# Substitutions in a minibinder against a FlgD Ig-like domain-containing protein

The target was a FlgD Ig-like domain-containing protein from Nitrospirota, possibly a single domain of it. Its binding site spanned β-strands and adjoining loops, where hydrophobic side chains lay among many arginines and lysines.

Target sequence: MDTADAKRKPVQRSQPDLRILSITASPEFYTPQAGSLDFAIEIELPKDLDGATILEVSSLISSPSRRSMRFLSNRQPAGTASAPASSHAGQPEGKPRIAVKLTWDGTDQTRQVVENGKYSYEVRAKLLAVGEKGPRTKMVSWPKRGIIEVR

Starting binder, 93 residues: GKIKEADIFKEIEVVESEKFDVSFALERYEGELDVYVSIFPKNDDFSYEEYDELREKLEKKVAKLREIYEDNKEYKDLPDELVDLIEEWLENN

The predicted pose of the binder on its target:
């Protein structure tokens, strides 16, 4: 059996089944002294996790001058996703969905409150399987980018 | 705020790094193409200074990739072909 092409890296050119469906940042105009900023993130999971057990959602927040401010991360079990089981017989079933929250306290990497300005964020989701050598990435979502207005 | 839905996203190149997941991507929002680098820490064991240094270096490469798509605007509606051109350039440079 000829396997001459086995070492070529596949390049994904279509949207993966792990998707970020929405991100809602509350409050819309963020004042760090008044509390924290919450990102409510809705994730669509593939129907077949292919052995993945962990959902990781992370974000990097950057200053207007493109300096890194904070990395936020959440890991949780992937297998507890709510299936949208509006599953009377005959209805098409949707893919599982799960809600994830990331929280920012408005501070930079040195725990200093950030200045007013328009900050950027990028959010990514990963599905991980646990193997003998630790977690392995099974699937990575397309990232979603957005803006935080700090006032 | 609302996220904008990109109607095209293609991962052009994945760069190996011990502490970061690094990829160059082509993305289209509202008819405009953008080439950018996505850099995420693999976990909390990283330095923000290392992240900023890496981003600064990779932004130079992003600028070169942007020149490629600006020189090939006829591929605006053919993103797979544009990615192939960029990948070919990356293999030779």
């Amino acid at each position: 059996m000829d396997t001459a092409d086995a070492k070529r890296k596949p390049v994904q050119r279509s949207q993966p089944d792990l998707r970020i469906l929405s991100i809602t940042a509350s409050p819309e105009f963020y004042t760090p002294q008044a509390g924290s900023l919450d990102f409510a993130i809705e994730i669509e999971l593939p129907k077949d996790l292919d052995g993945a057990t962990i959902l990781e959602v992370s974000s990097l927040i950057s200053s207007p001058s493109r300096r890194s401010m904070r990395f936020l991360s959440n890991r949780q079990p992937a297998g507890t996703a709510s299936a949208p089981a509006s599953s009377h017989a005959g209805q098409p079933e949707g893919k599982p969905r799960i809600a994830v929250k990331l929280t920012w306290d408005g501070t930079d990497q040195t725990r200093q409150v950030v200045e007013n300005g328009k900050y950027s964020y990028e959010v990514r989701a990963k599905l991980l399987a646990v193997g003998e050598k630790g977690p392995r990435t099974k699937m990575v979502s397309w990232p979603k980018r957005g803006i935080i207005e700090v006032r | 705020g609302k996220i904008k839905e990109a109607d095209i996203f293609k991962e052009i190149e994945v760069v190996e790094s011990e502490k970061f997941d690094v990829s160059f991507a082509l993305e289209r929002y509202e008819g405009e193409l953008d080439v950018y680098v996505s850099i995420f820490p693999k976990n909390d064991d990283f330095s923000y200074e290392e992240y900023d240094e890496l981003r600064e270096k990779l932004e130079k490469k992003v600028a070169k990739l942007r020149e490629i798509y600006e020189d090939n605007k006829e591929y605006k509606d053919l993103p797979d072909e544009l990615v192939d051109l960029i990948e070919e350039w990356l293999e030779n440079n």

All structures and outcomes here were computed, and none came from a binding measurement.

In the starting model, the binder's third strand laid Phe40 against target Ser59, Glu122, Val123 and Arg124, while its first helix covered target Leu60 and the stretch from Ser68 to Phe71. Acidic binder residues paired with the surrounding positive charges. Each variant was built on the running best, initially this design, and compared with it.

## 1. Glu27Val/Asn43Leu

With Glu27Val/Asn43Leu engineered in, the binder was predicted to be a far looser partner. Glu27, on its second strand, had formed a salt bridge with target Arg145, and its loop residue Asn43 had grazed target Phe71. The variant could not be placed reliably on the target. Losing the charge pair may have hurt, but neither substitution was tried alone.

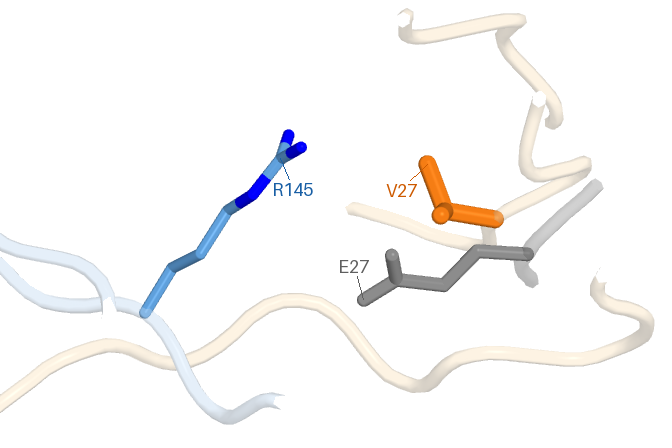
Glu27Val beside target Arg145, with the old side chain in gray, the new one in orange and the target residue in blue. These views use one predicted model apiece and draw its polar contacts as dashes; a bond that most other predictions lack is treated as absent in the text.

## 2. Phe9Gly/Val83Ser

Carrying Phe9Gly/Val83Ser, the binder was expected to bind less readily. Phe9, on its first strand, had rested against target Trp142 and Pro143, whereas glycine only brushed Trp142. On the second helix, serine gave up Val83's faint contact with target Arg13.

The binder shifted, its Ile3 leaving target Ile23 and Lys144 and its Asp34 parting from target Arg145. Glycine removes a packing surface and tends to destabilize strands, a plausible cause that could not be separated from the effect of Val83Ser.

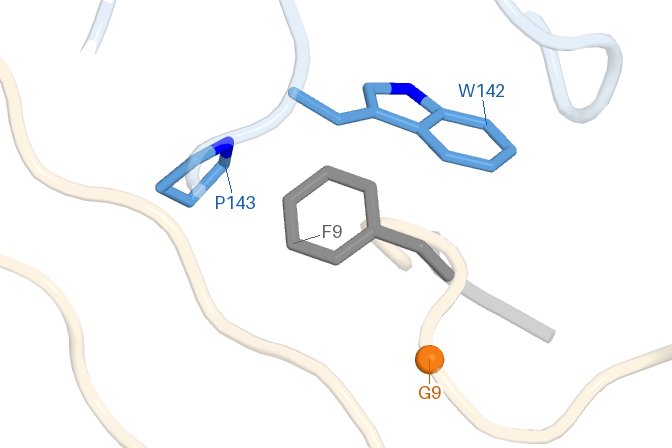
Phe9Gly with target Trp142 and Pro143.

## 3. Pro41Leu

After Pro41Leu, the complex was predicted to form far less readily. Pro41, on the binder's third strand, had sat against target Phe71, and with leucine no dependable arrangement emerged. Proline fits well against aromatic rings and restrains the backbone, so its shape or rigidity probably mattered more than hydrophobicity alone.

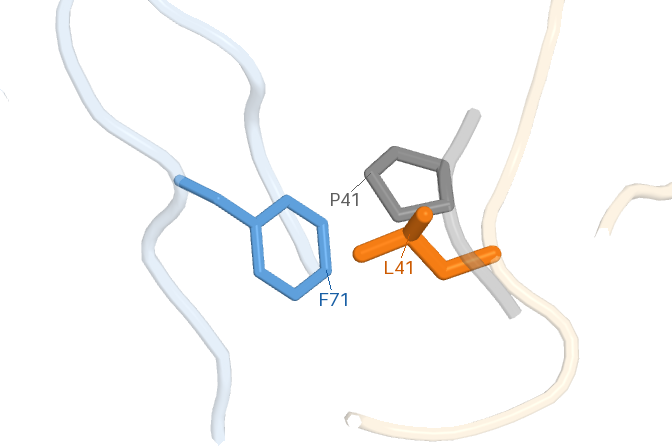
Pro41Leu next to target Phe71.

## 4. Ser38Leu

For Ser38Leu, the computed call was worse. Ser38, on the binder's third strand, had hydrogen-bonded to target Glu122. Leucine leaned on target Pro143 instead, the binder moved, and its Phe40 lost touch with target Ser59. The new nonpolar contact apparently did not make up for a small, well-placed hydroxyl.

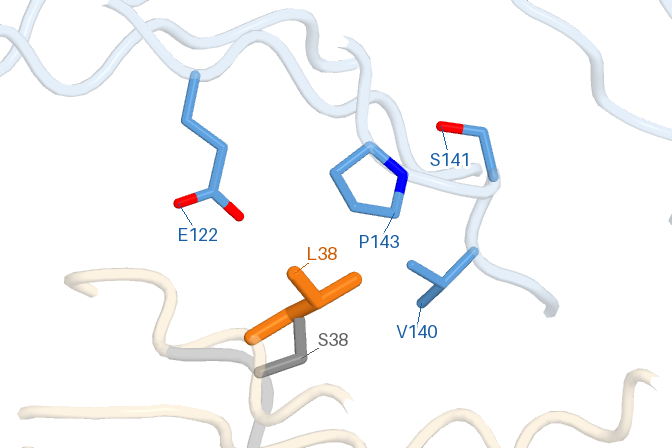
Ser38Leu with target Glu122, Val140, Ser141 and Pro143, the old binder overlaid on the new pose.

## 5. Val83Trp

Engineering in Val83Trp left the binder an essentially unchanged partner in the prediction. Valine, on the second helix, had only skimmed target Arg13, while tryptophan lay against it. Aromatic rings often pair well with arginine, but this contact brought no clear benefit, and the starting design remained the running best.

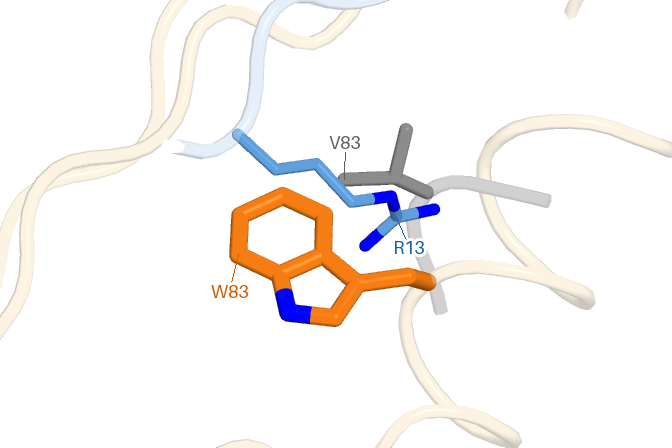
Val83Trp alongside target Arg13.

## 6. Glu11Met

With Glu11Met, the binder was predicted to bind more readily. Glu11, on its first strand, had made only glancing contact with target Val11 and Gln12. In a shifted pose, methionine settled against target Trp142 and Pro143, whose rings likely suited a flexible, nonpolar side chain. This variant became the running best.

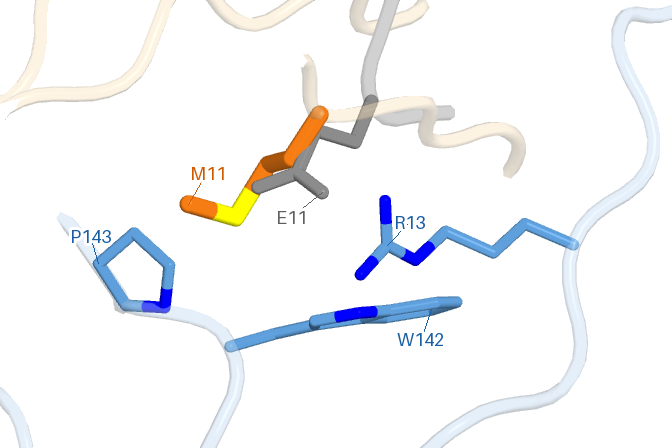
Glu11Met with target Arg13, Trp142 and Pro143.

## 7. Glu30Leu

Once the binder underwent Glu30Leu, its complex was expected to form less readily. Neither side chain at this loop position kept a lasting contact with the target. The binder nevertheless shifted, and its Phe40 came away from target Ser59. Local contacts did not explain the result.

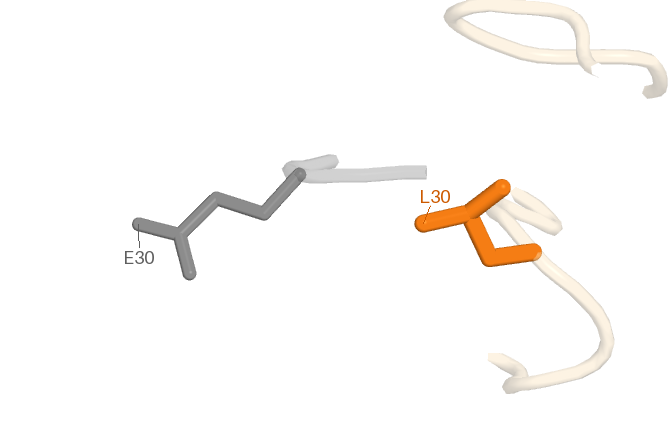
Glu30Leu, with the old binder overlaid on the new pose and no target residue near enough to draw.

## 8. Pro41Tyr

Pro41Tyr drew a computed call of far worse. The third-strand proline had nestled against target Phe71, but the tyrosine variant gave no trustworthy model of the complex. An aromatic ring thus fared as leucine had, again suggesting a need for proline's compactness or backbone restraint.

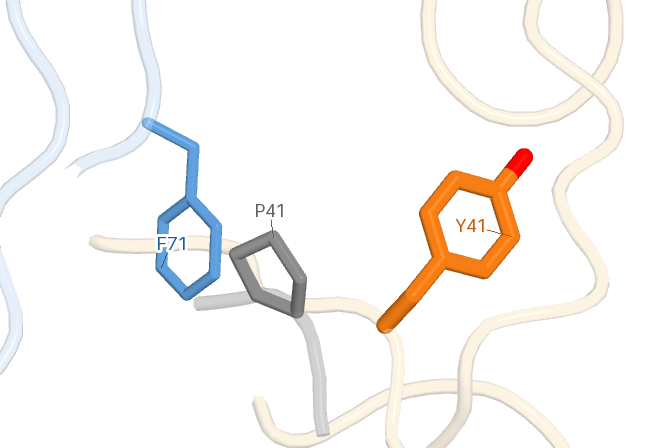
Pro41Tyr near target Phe71, with the variant overlaid on the earlier design's pose.

## 9. Asp52Trp

With Asp52Trp built in, the target was predicted to find the binder a looser partner. Asp52, on the first helix, had hydrogen-bonded to both the side chain and backbone of target Ser68. Tryptophan instead bonded to the backbone of target Arg66 and lay against Met69.

As the pose shifted, binder Phe40 reached target Phe71, the backbone of binder Pro41 bonded to target Arg124, and binder Tyr51 traded target Ser68 for Met69. Binder Tyr48 lost its packing against target Ser68 and Phe71. The original fit around Ser68 seemed worth more than these gains.

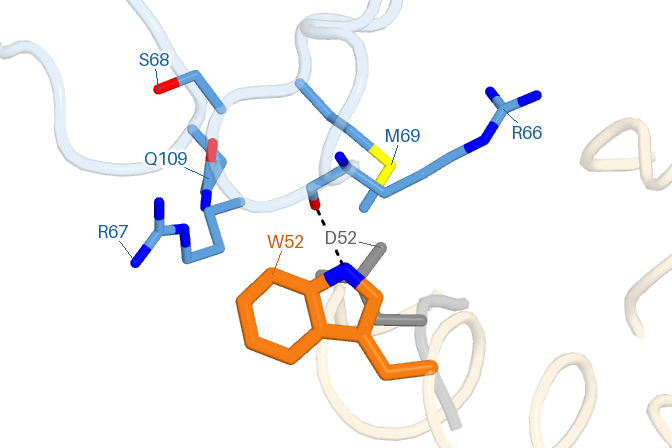
Asp52Trp with target Arg66, Arg67, Ser68, Met69 and Gln109.

## 10. Glu59Tyr

Bearing Glu59Tyr, the binder was expected to bind about as before. A salt bridge from its first helix to target Arg66 gave way to a marginal tyrosine contact. That bridge probably contributed little, as is common for charge pairs exposed to water. The substitution was not kept.

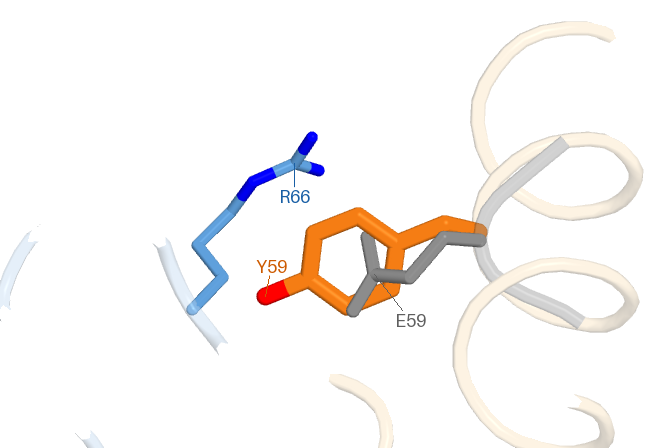
Glu59Tyr beside target Arg66.

## 11. Phe9Met

After Phe9Met, the complex was predicted to form about as readily. The first-strand phenylalanine had lain against target Trp142 and Pro143, while methionine merely grazed Trp142. Elsewhere, binder Glu91 gained a salt bridge with target Arg8. That bridge, or binder Met11 covering the same rings, may have cushioned the loss; the earlier glycine variant had lacked Met11. The running best kept Phe9.

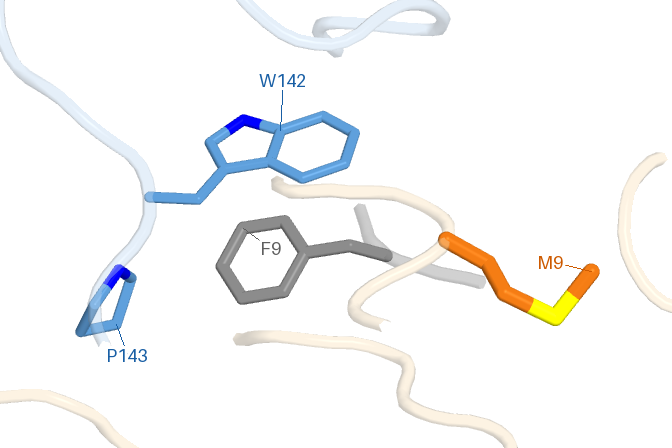
Phe9Met with target Trp142 and Pro143.

## 12. Ser38Arg

The computed call on Ser38Arg was far worse. Arginine replaced the third-strand serine's hydrogen bond to target Glu122 with a salt bridge and touched Pro143, but it also brought positive charge close to target Arg145. The binder shifted, and its Asp44 packed against target Phe71 while its Tyr48 ceased to. Since leucine had also fared worse here, bulk was a likely shared problem, perhaps compounded by repulsion.

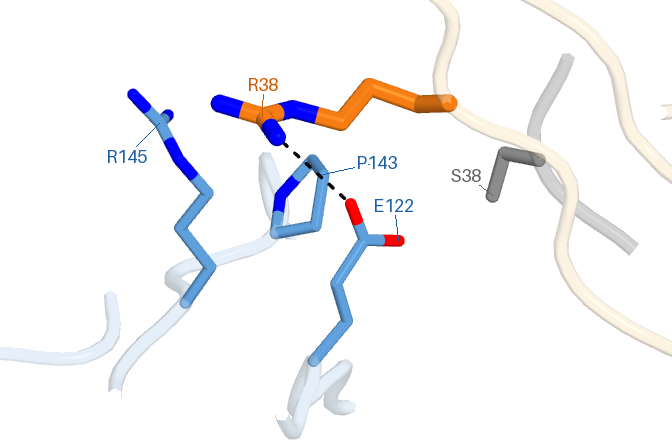
Ser38Arg among target Glu122, Pro143 and Arg145.

## 13. Met11Tyr/Pro41Tyr

Engineering in Met11Tyr/Pro41Tyr gave a predicted partner that was far looser. Binder Met11 had covered target Trp142 and Pro143, and binder Pro41 had met target Phe71, but the variant's placement was too uncertain to assign contacts. Pro41Tyr alone had done similar harm, so little could be learned about tyrosine at position 11.

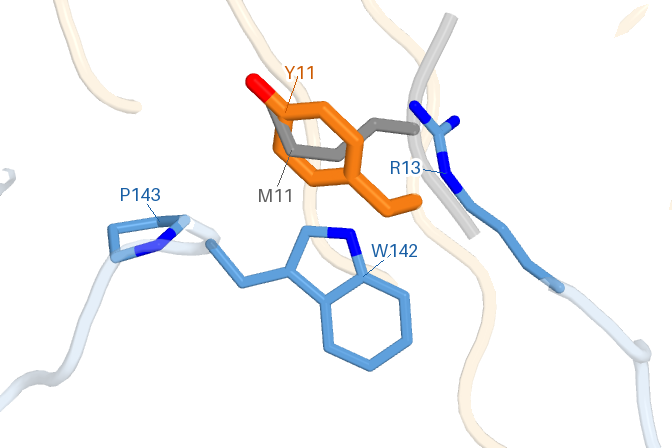
Met11Tyr with target Arg13, Trp142 and Pro143, the variant overlaid on the earlier design's pose.

## 14. Asp77Arg

With Asp77Arg, the modelled binder bound much as before. Neither residue at this loop position engaged the target consistently, which may be why a charge reversal was tolerated despite the site's many basic residues. The running best was unchanged.

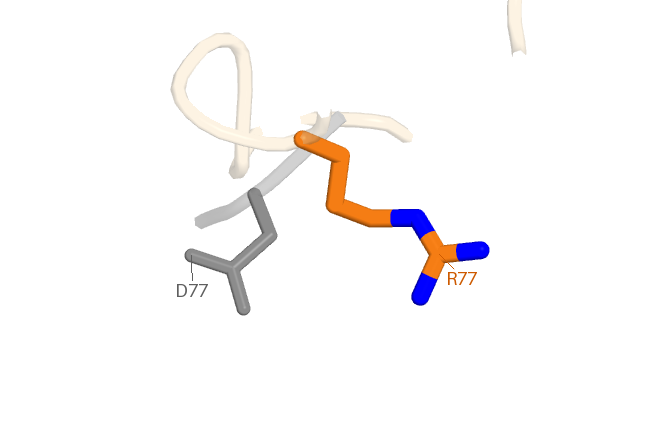
Asp77Arg, with the old binder overlaid on the new pose and no target residue close enough to show.

## 15. Val22Ala/Tyr51Leu

When the binder underwent Val22Ala/Tyr51Leu, its complex was predicted to form more readily. Position 22, on the second strand, had no persistent target contact before or after. On the first helix, Tyr51 had touched target Leu60 and Ser68, and leucine retained only Leu60.

In the shifted pose, binder Arg55 hydrogen-bonded to target Ser68 and no longer sat near the like charge of target Arg66. The smaller leucine may have allowed this, although neither substitution was isolated. Both joined the running best.

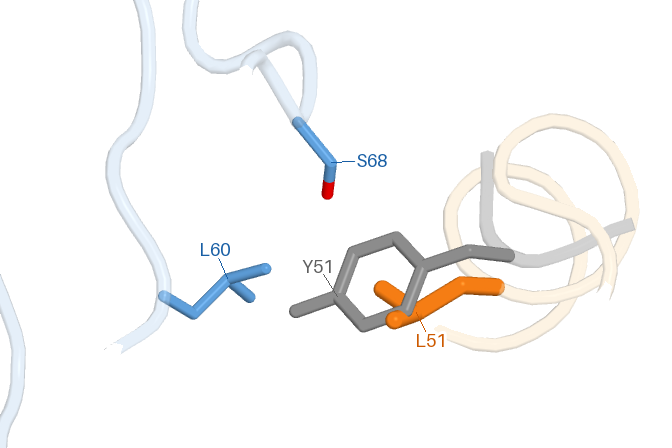
Tyr51Leu with target Leu60 and Ser68.

## 16. Val14Thr

For Val14Thr, the predicted verdict was worse. Val14, in a binder loop, had made no stable contact with the target, whereas threonine met target Val140 as the pose moved. The added contact did not explain the decline, and valine was retained.

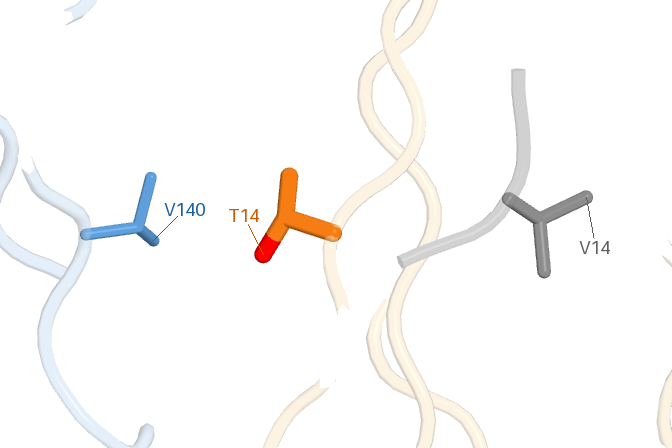
Val14Thr near target Val140, with the old binder overlaid on the new pose.

## 17. Lys10Ala

Carrying Lys10Ala, the binder was predicted to bind more readily. Lys10, on its first strand, had lain against target Arg13, while alanine lightly touched target Val11, Gln12 and Trp142. Binder Asp80 gained a salt bridge and a backbone hydrogen bond with Arg13, and binder Tyr36 hydrogen-bonded to target Glu122. Removing a long, positive side chain plausibly freed the target's arginine for an acidic partner. The substitution was kept.

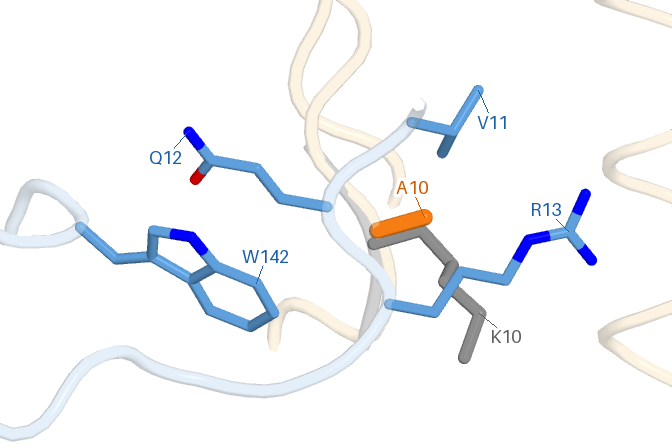
Lys10Ala with target Val11, Gln12, Arg13 and Trp142.

## The final design

The overall best design carried Lys10Ala/Glu11Met/Val22Ala/Tyr51Leu. It was predicted to be far better than the start, and its interface was modelled with confidence.

Final sequence: GKIKEADIFAMIEVVESEKFDASFALERYEGELDVYVSIFPKNDDFSYEELDELREKLEKKVAKLREIYEDNKEYKDLPDELVDLIEEWLENN

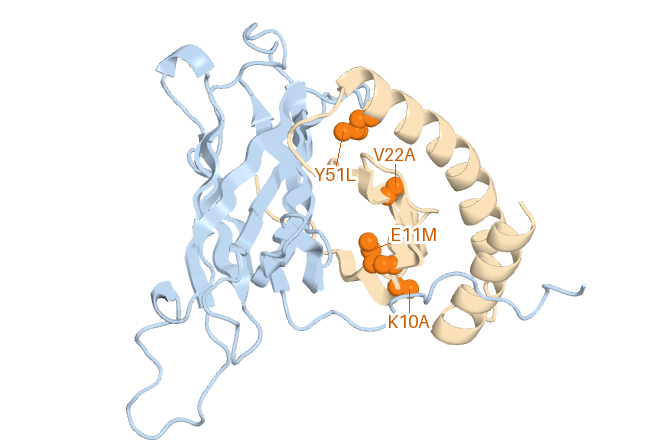
The whole final complex, with the target in pale blue, the binder in pale orange and the side chains that differ from the start as orange spheres.

## What this target wanted from a binder

At the center, the predictions favored an intact third strand: a small hydrogen-bonding Ser38 facing target Glu122, and Pro41 against target Phe71. The binder's aromatic Tyr36, Phe40, Phe46 and Tyr48 filled out the interface, though none was varied.

On the binder's first helix, they favored Asp52 bonded to target Ser68, and Leu51 against target Leu60, the latter tested only together with Ala22. On the first strand, they favored nonpolar methionine at position 11 for target Trp142 and Pro143, and a small, uncharged residue at position 10.

Acidic binder residues met the target's arginines: Asp21 paired with Arg124, Glu27 with Arg145, and Asp80, Asp84 and Glu87 with Arg13. Not every such pair seemed essential, since binder Glu59 was replaceable.

The predictions argued against replacing binder Pro41, adding bulk at positions 38 or 52, and placing positive charge beside target Arg13 or Arg145. They did not reward new contacts that came at the cost of the hydrogen bonds to target Glu122 and Ser68.